# Antibody edits against a Hydrogenedentes polymerase/histidinol phosphatase N-terminal domain-containing protein

Target, whose residues carry no prefix: MGLKIDLHVHTRRYSPCSRLDPERLVRQGVKAGLDGIVITEHHHQWLDEELAELVEAADAPGFLLLSGFEYMSRHGDLLVYGLEPNRVADLLPGMPPRDAVLMVRLWGGVCIAAHPTRAGMGFDEEILTLPVDAIEVCSTNLQPHEQRLARKLAQQAGKPAIAASDAHHLPDVGAYAAEFDDPIRSMRDLKRAIRRGRFRTVPQAPQEARTT

Starting Fv, numbered sequentially along its heavy (H:) and light (L:) chains: VH: QVQLTESGPGLVAPSQSLSITCTVSGFSLTSKRVHWVRQPPGKGLEWLVVINLRGNPDYNSALKSRLSISKDNSKSQVFLKMNSLQTDDTAMYYCARAKIMNYWGQGTTLTVSS VL: DIELTQSPATLSVTPGDSVSLSCRASQSLDDYLHWYQQKSHESPRLLIKYATQRFSGIPSRFSGSGSGTDFTLSINSVETEDFGMYFCQQSYSYPFTFGGGTKLEIK

The two are predicted to dock like this:
Amino acid sequence: MGLKIDLHVHTRRYSPCSRLDPERLVRQGVKAGLDGIVITEHHHQWLDEELAELVEAADAPGFLLLSGFEYMSRHGDLLVYGLEPNRVADLLPGMPPRDAVLMVRLWGGVCIAAHPTRAGMGFDEEILTLPVDAIEVCSTNLQPHEQRLARKLAQQAGKPAIAASDAHHLPDVGAYAAEFDDPIRSMRDLKRAIRRGRFRTVPQAPQEARTT
Amino acid sequence: QVQLTESGPGLVAPSQSLSITCTVSGFSLTSKRVHWVRQPPGKGLEWLVVINLRGNPDYNSALKSRLSISKDNSKSQVFLKMNSLQTDDTAMYYCARAKIMNYWGQGTTLTVSS
Amino acid sequence: DIELTQSPATLSVTPGDSVSLSCRASQSLDDYLHWYQQKSHESPRLLIKYATQRFSGIPSRFSGSGSGTDFTLSINSVETEDFGMYFCQQSYSYPFTFGGGTKLEIK
Repeated sequence: MGLKIDLHVHTRRYSPCSRLDPERLVRQGVKAGLDGIVITEHHHQWLDEELAELVEAADAPGFLLLSGFEYMSRHGDLLVYGLEPNRVADLLPGMPPRDAVLMVRLWGGVCIAAHPTRAGMGFDEEILTLPVDAIEVCSTNLQPHEQRLARKLAQQAGKPAIAASDAHHLPDVGAYAAEFDDPIRSMRDLKRAIRRGRFRTVPQAPQEARTT
Repeated sequence: QVQLTESGPGLVAPSQSLSITCTVSGFSLTSKRVHWVRQPPGKGLEWLVVINLRGNPDYNSALKSRLSISKDNSKSQVFLKMNSLQTDDTAMYYCARAKIMNYWGQGTTLTVSS
Repeated sequence: DIELTQSPATLSVTPGDSVSLSCRASQSLDDYLHWYQQKSHESPRLLIKYATQRFSGIPSRFSGSGSGTDFTLSINSVETEDFGMYFCQQSYSYPFTFGGGTKLEIK
């Protein structure tokens, strides 16, 4: 009985491209069967007090609500988790992806390569050697063929495959998620679980029974 | 215990400004939003404004031009100001806590009369 | 702004009767609709949150139903302490709005 967490969500409060009302986010997550959500606004990390108040307002005690952010590199986007608030502003947009990933690691955070095969928004071949902690292979903003390519890319890079919604509208929340067997109650726990690579996609990827 | 207590001038002349204070205890203004709601004598409830934990407001559309809200977190006080008072602003004024207004003050009466 | 229309405006009943109070929204609220009771000379009291969920300490004779645009507060076997005003309120979006109220009075 793993914990289902959607690690990639944008709200209209801090992401101009999103129409998702954060006041309805937590209750939507519960309806979708999630145990948690990590909000990943473009270059913005929510305050802990803001997150706690959303959970209370939703009458959902025990629901895990955290914040990281989505970083726009020169080539491709990175989901960044677990940086101190003062470091968020120090990670300036538009750096080469390798430099950004190394800085995040130096500062004790974790990185996921977001929607790496999305047309016009993806990474170049450098992703095969980026020291990211995982590669996002399913999201609402990847076409089916892009998802298949992302899975091949994660395998080629030797990185764990992860799923997240990249929701910009309420109905998309929890359309994809990550399932963890580790207990997760904080950003510290989440970082540890991501670094260990012990999670699976939701919905589960096509069965790989022919590989034993 | 969560408590909210409104205080204000009681009687104000038309065209003047209202200033009322909600003093809270049992919670921090940095963790919960606070609303103002009014009720004219013998009538229904009218939502006026909210101030969130970061100090950002949302206003009743019809009254937005006359309302302002602020707070002092260290004093546990929320302040409502309303300009250009008229007799139909006569009402009981309540403050209430949280998005689902589950705790209310006792209210303070404002009478706008010459 | 989202308008909430409550009906009837007044409901006259005898203690022991069962009643239903209606609240209709000008647009879908999903379940972001709450019910309050206000007795004479008192502050409003939260009864039902999110259309159907009784708030802590509220007697089981109160129940809420509905979603979208049509909501109902039901009081099964009205007691003398239940007479007063009832308001619905939406928290779907700012500005928040209240219905005009239903007065529950003794016949």

All structures and effects described here were predicted by a model, and none was tested experimentally.

## L:tyrosine 32 to lysine, L:glutamine 53 to glutamate

The first candidate replaced L:Tyr32, which packed against target Arg24 and Arg27, and L:Gln53, which grazed Arg27 and Asp59. The predicted hold on the target was far looser. No reliable pose emerged. Lysine may have cost aromatic packing while bringing positive charge beside two arginines.

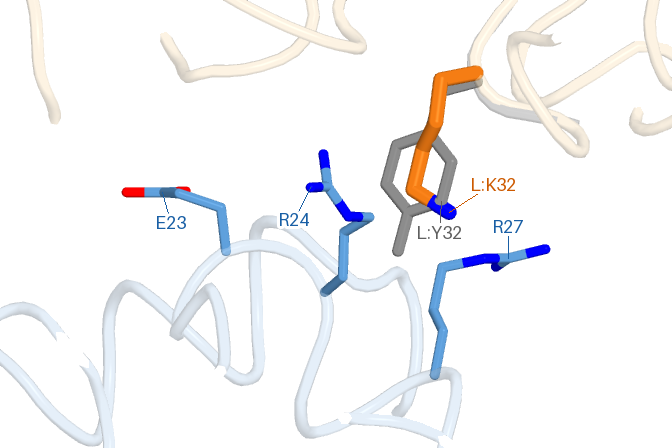
L:tyrosine 32 to lysine near Glu23, Arg24 and Arg27, with the old side chain gray, the new one orange and target residues blue. Here and below, any dashes link polar atoms that lie close in one sampled model; the text counts only contacts that most of the models share.

## H:serine 31 to leucine, L:aspartate 31 to proline

H:Ser31 only brushed Glu53, whereas L:Asp31 formed a salt bridge with Arg27. For this pair, predicted binding was much lower. The model could not place the antibody with confidence. Proline cannot form a salt bridge and restricts the backbone, either of which could have contributed.

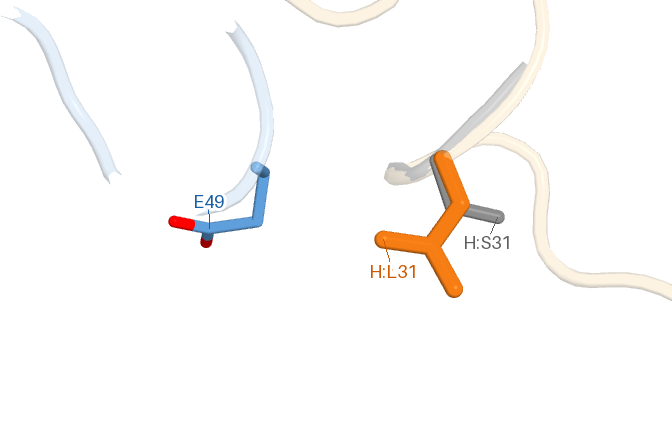
H:serine 31 to leucine, with Glu49.

## H:serine 31 to tyrosine, H:leucine 53 to proline

This candidate altered the peripheral H:Ser31 along with H:Leu53, which lay against Glu49, Glu50 and Glu53. Given these edits, the model expected greatly diminished binding. The pose was uncertain. Proline may have distorted CDR-H2 and shortened its reach to the target helix.

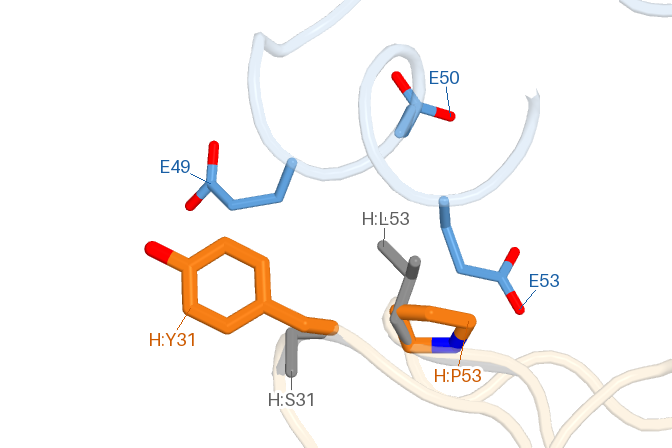
H:serine 31 to tyrosine and H:leucine 53 to proline, with Glu49, Glu50 and Glu53.

## H:serine 31 to tryptophan, L:aspartate 31 to serine

The edits again removed H:Ser31, at the edge of Glu53, and L:Asp31, the partner of Arg27. In this variant, the modelled interaction was severely weakened. No dependable pose was found. Losing the acidic side chain was a plausible cause, but so was the bulk of tryptophan.

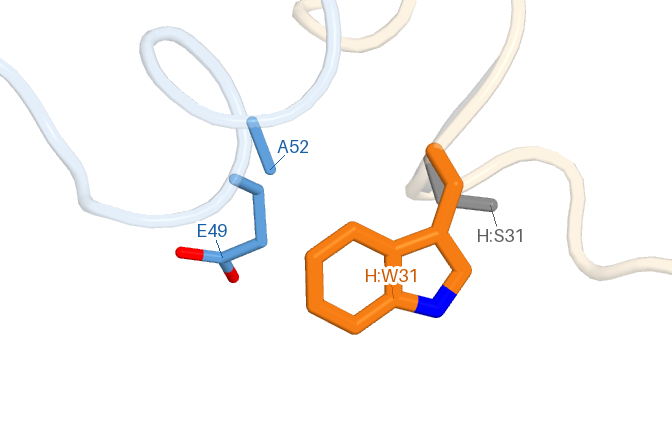
H:serine 31 to tryptophan, with Glu49 and Ala52.

## L:glutamine 53 to glutamate

L:Gln53, in marginal contact with Arg27 and Asp59, was changed alone. After this edit, the antibody was predicted to bind more tightly, and the candidate became the baseline.

L:Glu53 formed a salt bridge with Arg27, probably benefiting from added charge at little change in size. The pose shifted: H:Arg33 gave up its salt bridge with Glu23 and took over from H:Lys32 at Glu56. The result also implicated L:Lys32 in the first candidate's loss.

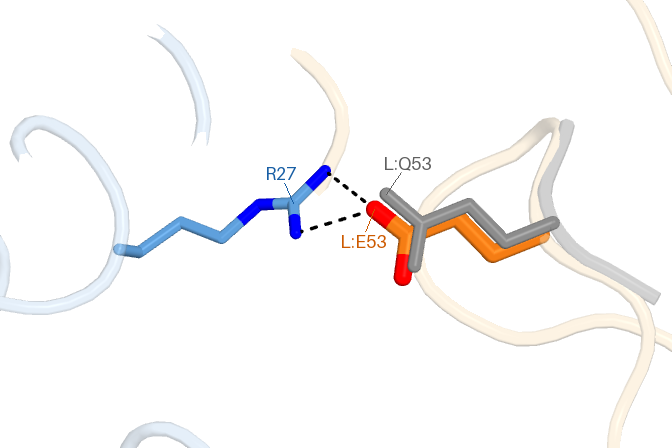
L:glutamine 53 to glutamate beside Arg27, with the earlier binder overlaid on the new pose.

## H:serine 31 to glutamate

In the shifted pose, H:Ser31 skimmed Glu56. The glutamate variant was expected to bind about as well as the baseline, which was kept. H:Glu31 made equally little contact, suggesting that it lay too far out for its charge to matter.

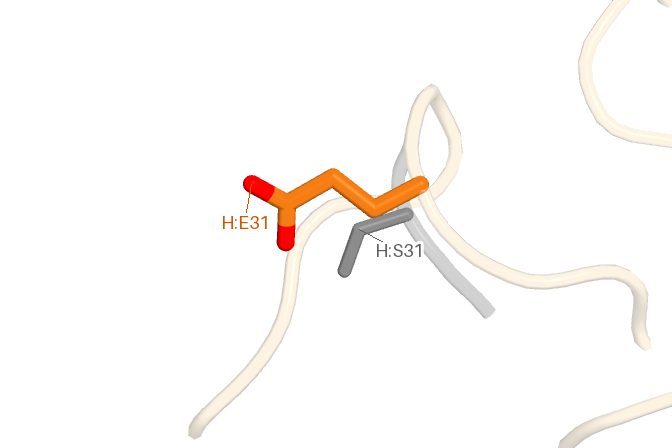
H:serine 31 to glutamate, with no target residue close enough to draw.

## H:serine 31 to lysine, L:lysine 49 to histidine

H:Ser31 lay at the fringe of Glu56, and the framework residue L:Lys49 formed a salt bridge with Asp59. With both changed, the predicted hold was much looser.

H:Lys31 remained peripheral, L:His49 made no stable target contact, and H:Ile100 lost its packing against Asp59. Histidine, shorter and mostly uncharged, was probably a poor partner for this aspartate.

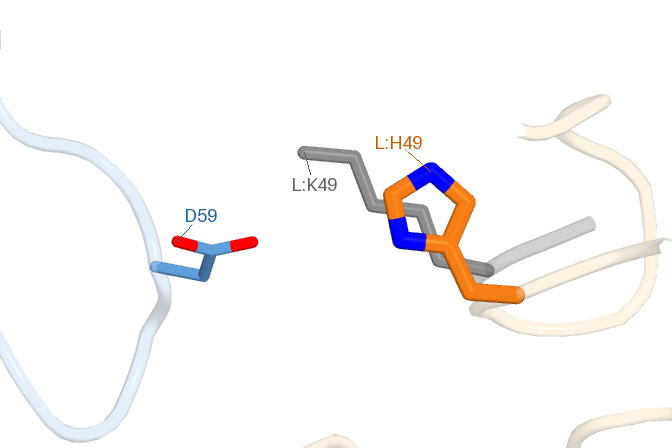
L:lysine 49 to histidine, with Asp59.

## H:lysine 99 to tyrosine, L:tyrosine 92 to lysine

H:Lys99 formed a salt bridge with Glu23, packed against Ala57 and hydrogen-bonded through its backbone to Glu56. L:Tyr92 lay against Arg24 and bonded to it through its own backbone. For these edits, computed binding was far lower.

No trustworthy pose was obtained. Removing a positive charge near Glu23 and adding one near Arg24 could both have been unfavorable.

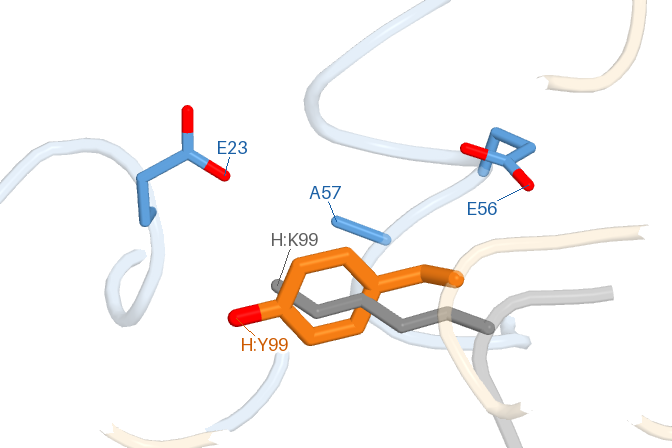
H:lysine 99 to tyrosine, with Glu23, Glu56 and Ala57.

## H:serine 31 to glutamate, L:serine 93 to asparagine

H:Ser31 grazed Glu56, and L:Ser93 had no persistent target contact. Given the two edits, the model expected improved binding, and both entered the baseline.

L:Asn93 hydrogen-bonded to Arg24, while H:Glu31 stayed marginal. Since the glutamate alone had been neutral, the gain probably came from asparagine, whose longer side chain could reach the arginine.

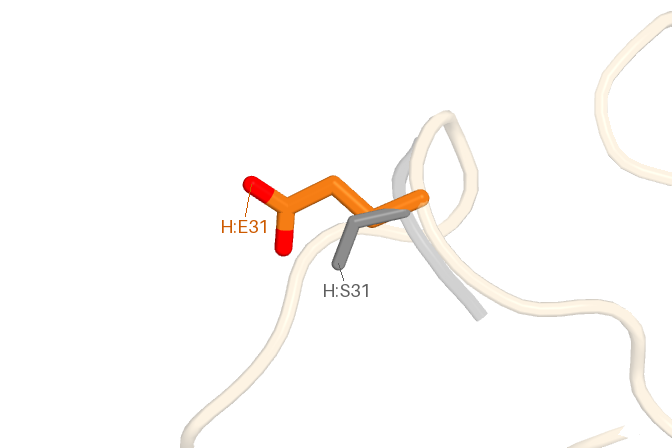
H:serine 31 to glutamate, with no target residue near enough to show.

## H:glutamate 31 to arginine, L:tyrosine 92 to valine

H:Glu31 hardly met Glu56, whereas L:Tyr92 held Arg24 through packing and a backbone hydrogen bond. In this variant, the predicted interaction was greatly weakened.

H:Arg31 added no firm contact, and L:Val92 only brushed Arg24. L:Asp30 switched from Lys31 to Arg24, L:Tyr32 lost its packing against Arg27, and L:Tyr50 lost its bond to the Ala58 backbone. Removing the ring may have unsettled this whole patch.

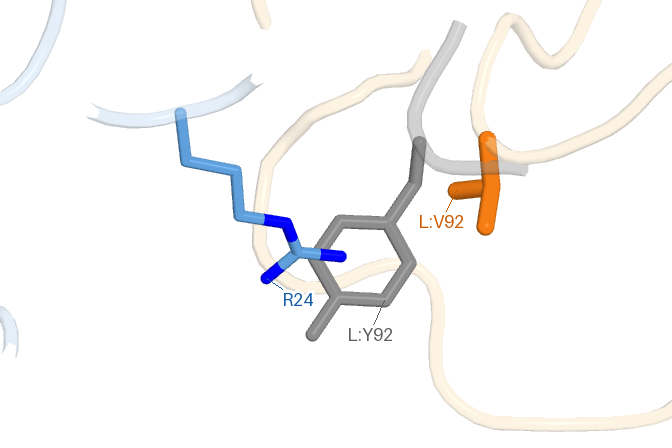
L:tyrosine 92 to valine, with Arg24.

## H:lysine 99 to arginine, L:tyrosine 92 to glutamine

This candidate replaced H:Lys99, which contacted Glu23, Glu56 and Ala57, and L:Tyr92, which rested against Arg24. After these edits, the antibody was predicted to bind far more loosely.

H:Arg99 kept the Glu23 and Ala57 contacts but lost the backbone bond to Glu56. L:Gln92 hydrogen-bonded to Arg24 without packing against it, and L:Asn93 lost its own bond there. A polar contact apparently did not replace the ring, although the arginine may have shared responsibility.

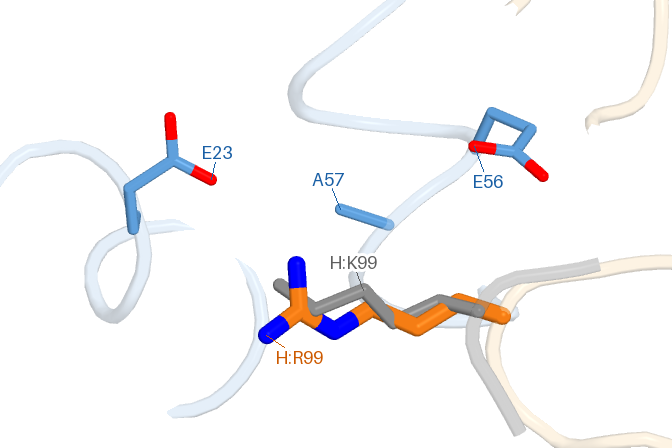
H:lysine 99 to arginine, with Glu23, Glu56 and Ala57.

## H:glutamate 31 to serine, L:tyrosine 50 to phenylalanine

H:Glu31 skimmed Glu56, while L:Tyr50 packed against Arg27 and hydrogen-bonded to the Ala58 backbone. The variant was expected to bind more avidly than the baseline and replaced it.

L:Phe50 lost the hydrogen bond but packed against both Arg27 and Ala58. H:Lys32 regained packing against Glu56, and H:Arg33 bonded to the backbone of target Glu53. The restored H:Ser31 remained peripheral and had earlier been interchangeable with glutamate. Phenylalanine was therefore the likelier cause, perhaps fitting better against alanine without the hydroxyl.

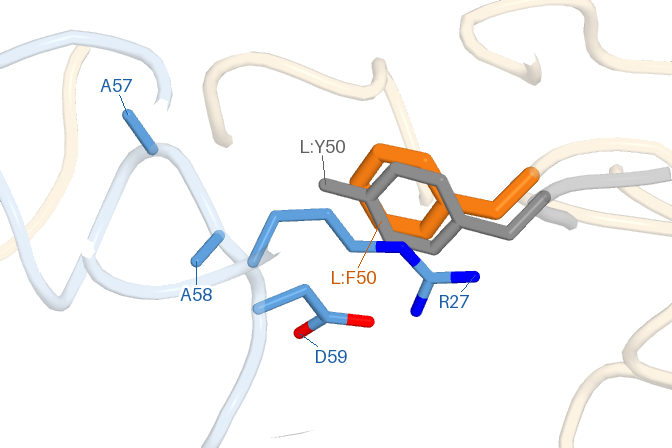
L:tyrosine 50 to phenylalanine, with Arg27, Ala57, Ala58 and Asp59.

## L:tyrosine 32 to phenylalanine, L:phenylalanine 50 to leucine

Both original rings lay against Arg27, with L:Tyr32 also contacting Arg24 and L:Phe50 also contacting Ala58. With both replaced, the predicted hold was far looser. The model settled on no convincing pose. Leucine lacks the flat face that suits arginine, but the missing hydroxyl at L:32 could also have mattered.

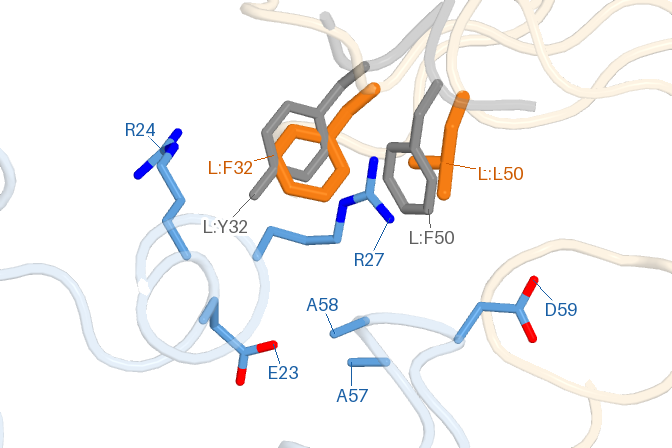
L:tyrosine 32 to phenylalanine and L:phenylalanine 50 to leucine, with nearby residues including Arg24, Arg27 and Ala58.

## L:glutamate 53 to asparagine, L:asparagine 93 to tyrosine

L:Glu53 formed a salt bridge with Arg27, while L:Asn93 by now only grazed Arg24. For this pair, predicted binding was lower, and the baseline stood.

L:Asn53 hydrogen-bonded to Asp59 instead, and L:Tyr93 made little contact. H:Arg33 lost some Glu56 contacts but regained Glu23, and H:Lys32 formed a salt bridge with Glu56. Losing the charge opposite Arg27 was the likeliest explanation, consistent with the earlier gain from glutamate.

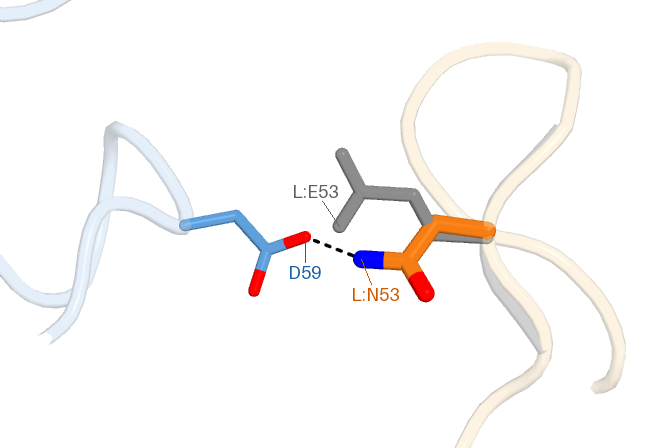
L:glutamate 53 to asparagine beside Asp59, with the earlier binder overlaid on the new pose.

## Final design and the target's preferences

The best design carried L:glutamine 53 to glutamate, L:serine 93 to asparagine and L:tyrosine 50 to phenylalanine. It had a confidently modelled interface and was predicted to bind far better than the starting antibody.

Final sequence: VH: QVQLTESGPGLVAPSQSLSITCTVSGFSLTSKRVHWVRQPPGKGLEWLVVINLRGNPDYNSALKSRLSISKDNSKSQVFLKMNSLQTDDTAMYYCARAKIMNYWGQGTTLTVSS VL: DIELTQSPATLSVTPGDSVSLSCRASQSLDDYLHWYQQKSHESPRLLIKFATERFSGIPSRFSGSGSGTDFTLSINSVETEDFGMYFCQQSYNYPFTFGGGTKLEIK

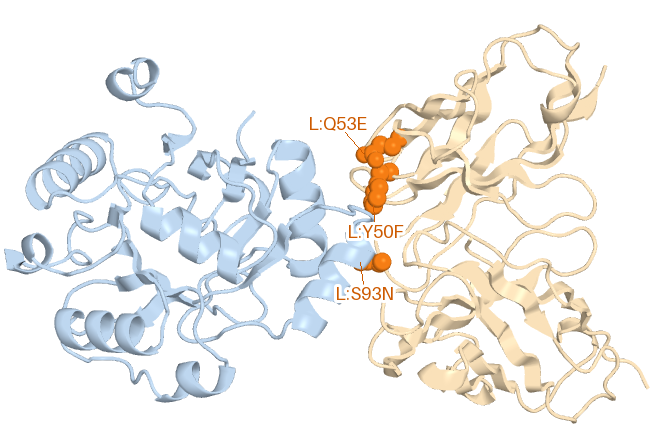
The final complex, with the target pale blue, the binder pale orange and side chains differing from the start as orange spheres.

The predictions favored acids and aromatic rings against the target's basic patch. L:Asp30, L:Asp31 and L:Glu53 paired with Arg27 or Lys31, while L:Tyr32, L:Phe50 and L:Tyr92 packed against Arg24 or Arg27. Asparagine appeared useful at L:93, although its hydrogen bond did not persist in the final model.

Opposite the acidic residues, the predictions favored keeping positive charges: H:Lys99 at Glu23, H:Arg33 at Glu56 and L:Lys49 at Asp59. H:Leu53 supplied nonpolar packing along the helix, and H:Ile100 did so at Asp59. H:31 contributed little and accepted serine or glutamate.

The predictions argued against removing the light-chain rings or their neighboring acids, placing lysine beside the target's arginines, shortening L:Lys49, and putting proline at loop contacts. Those losses all arose from paired edits, so the cost of each individual edit remained an inference.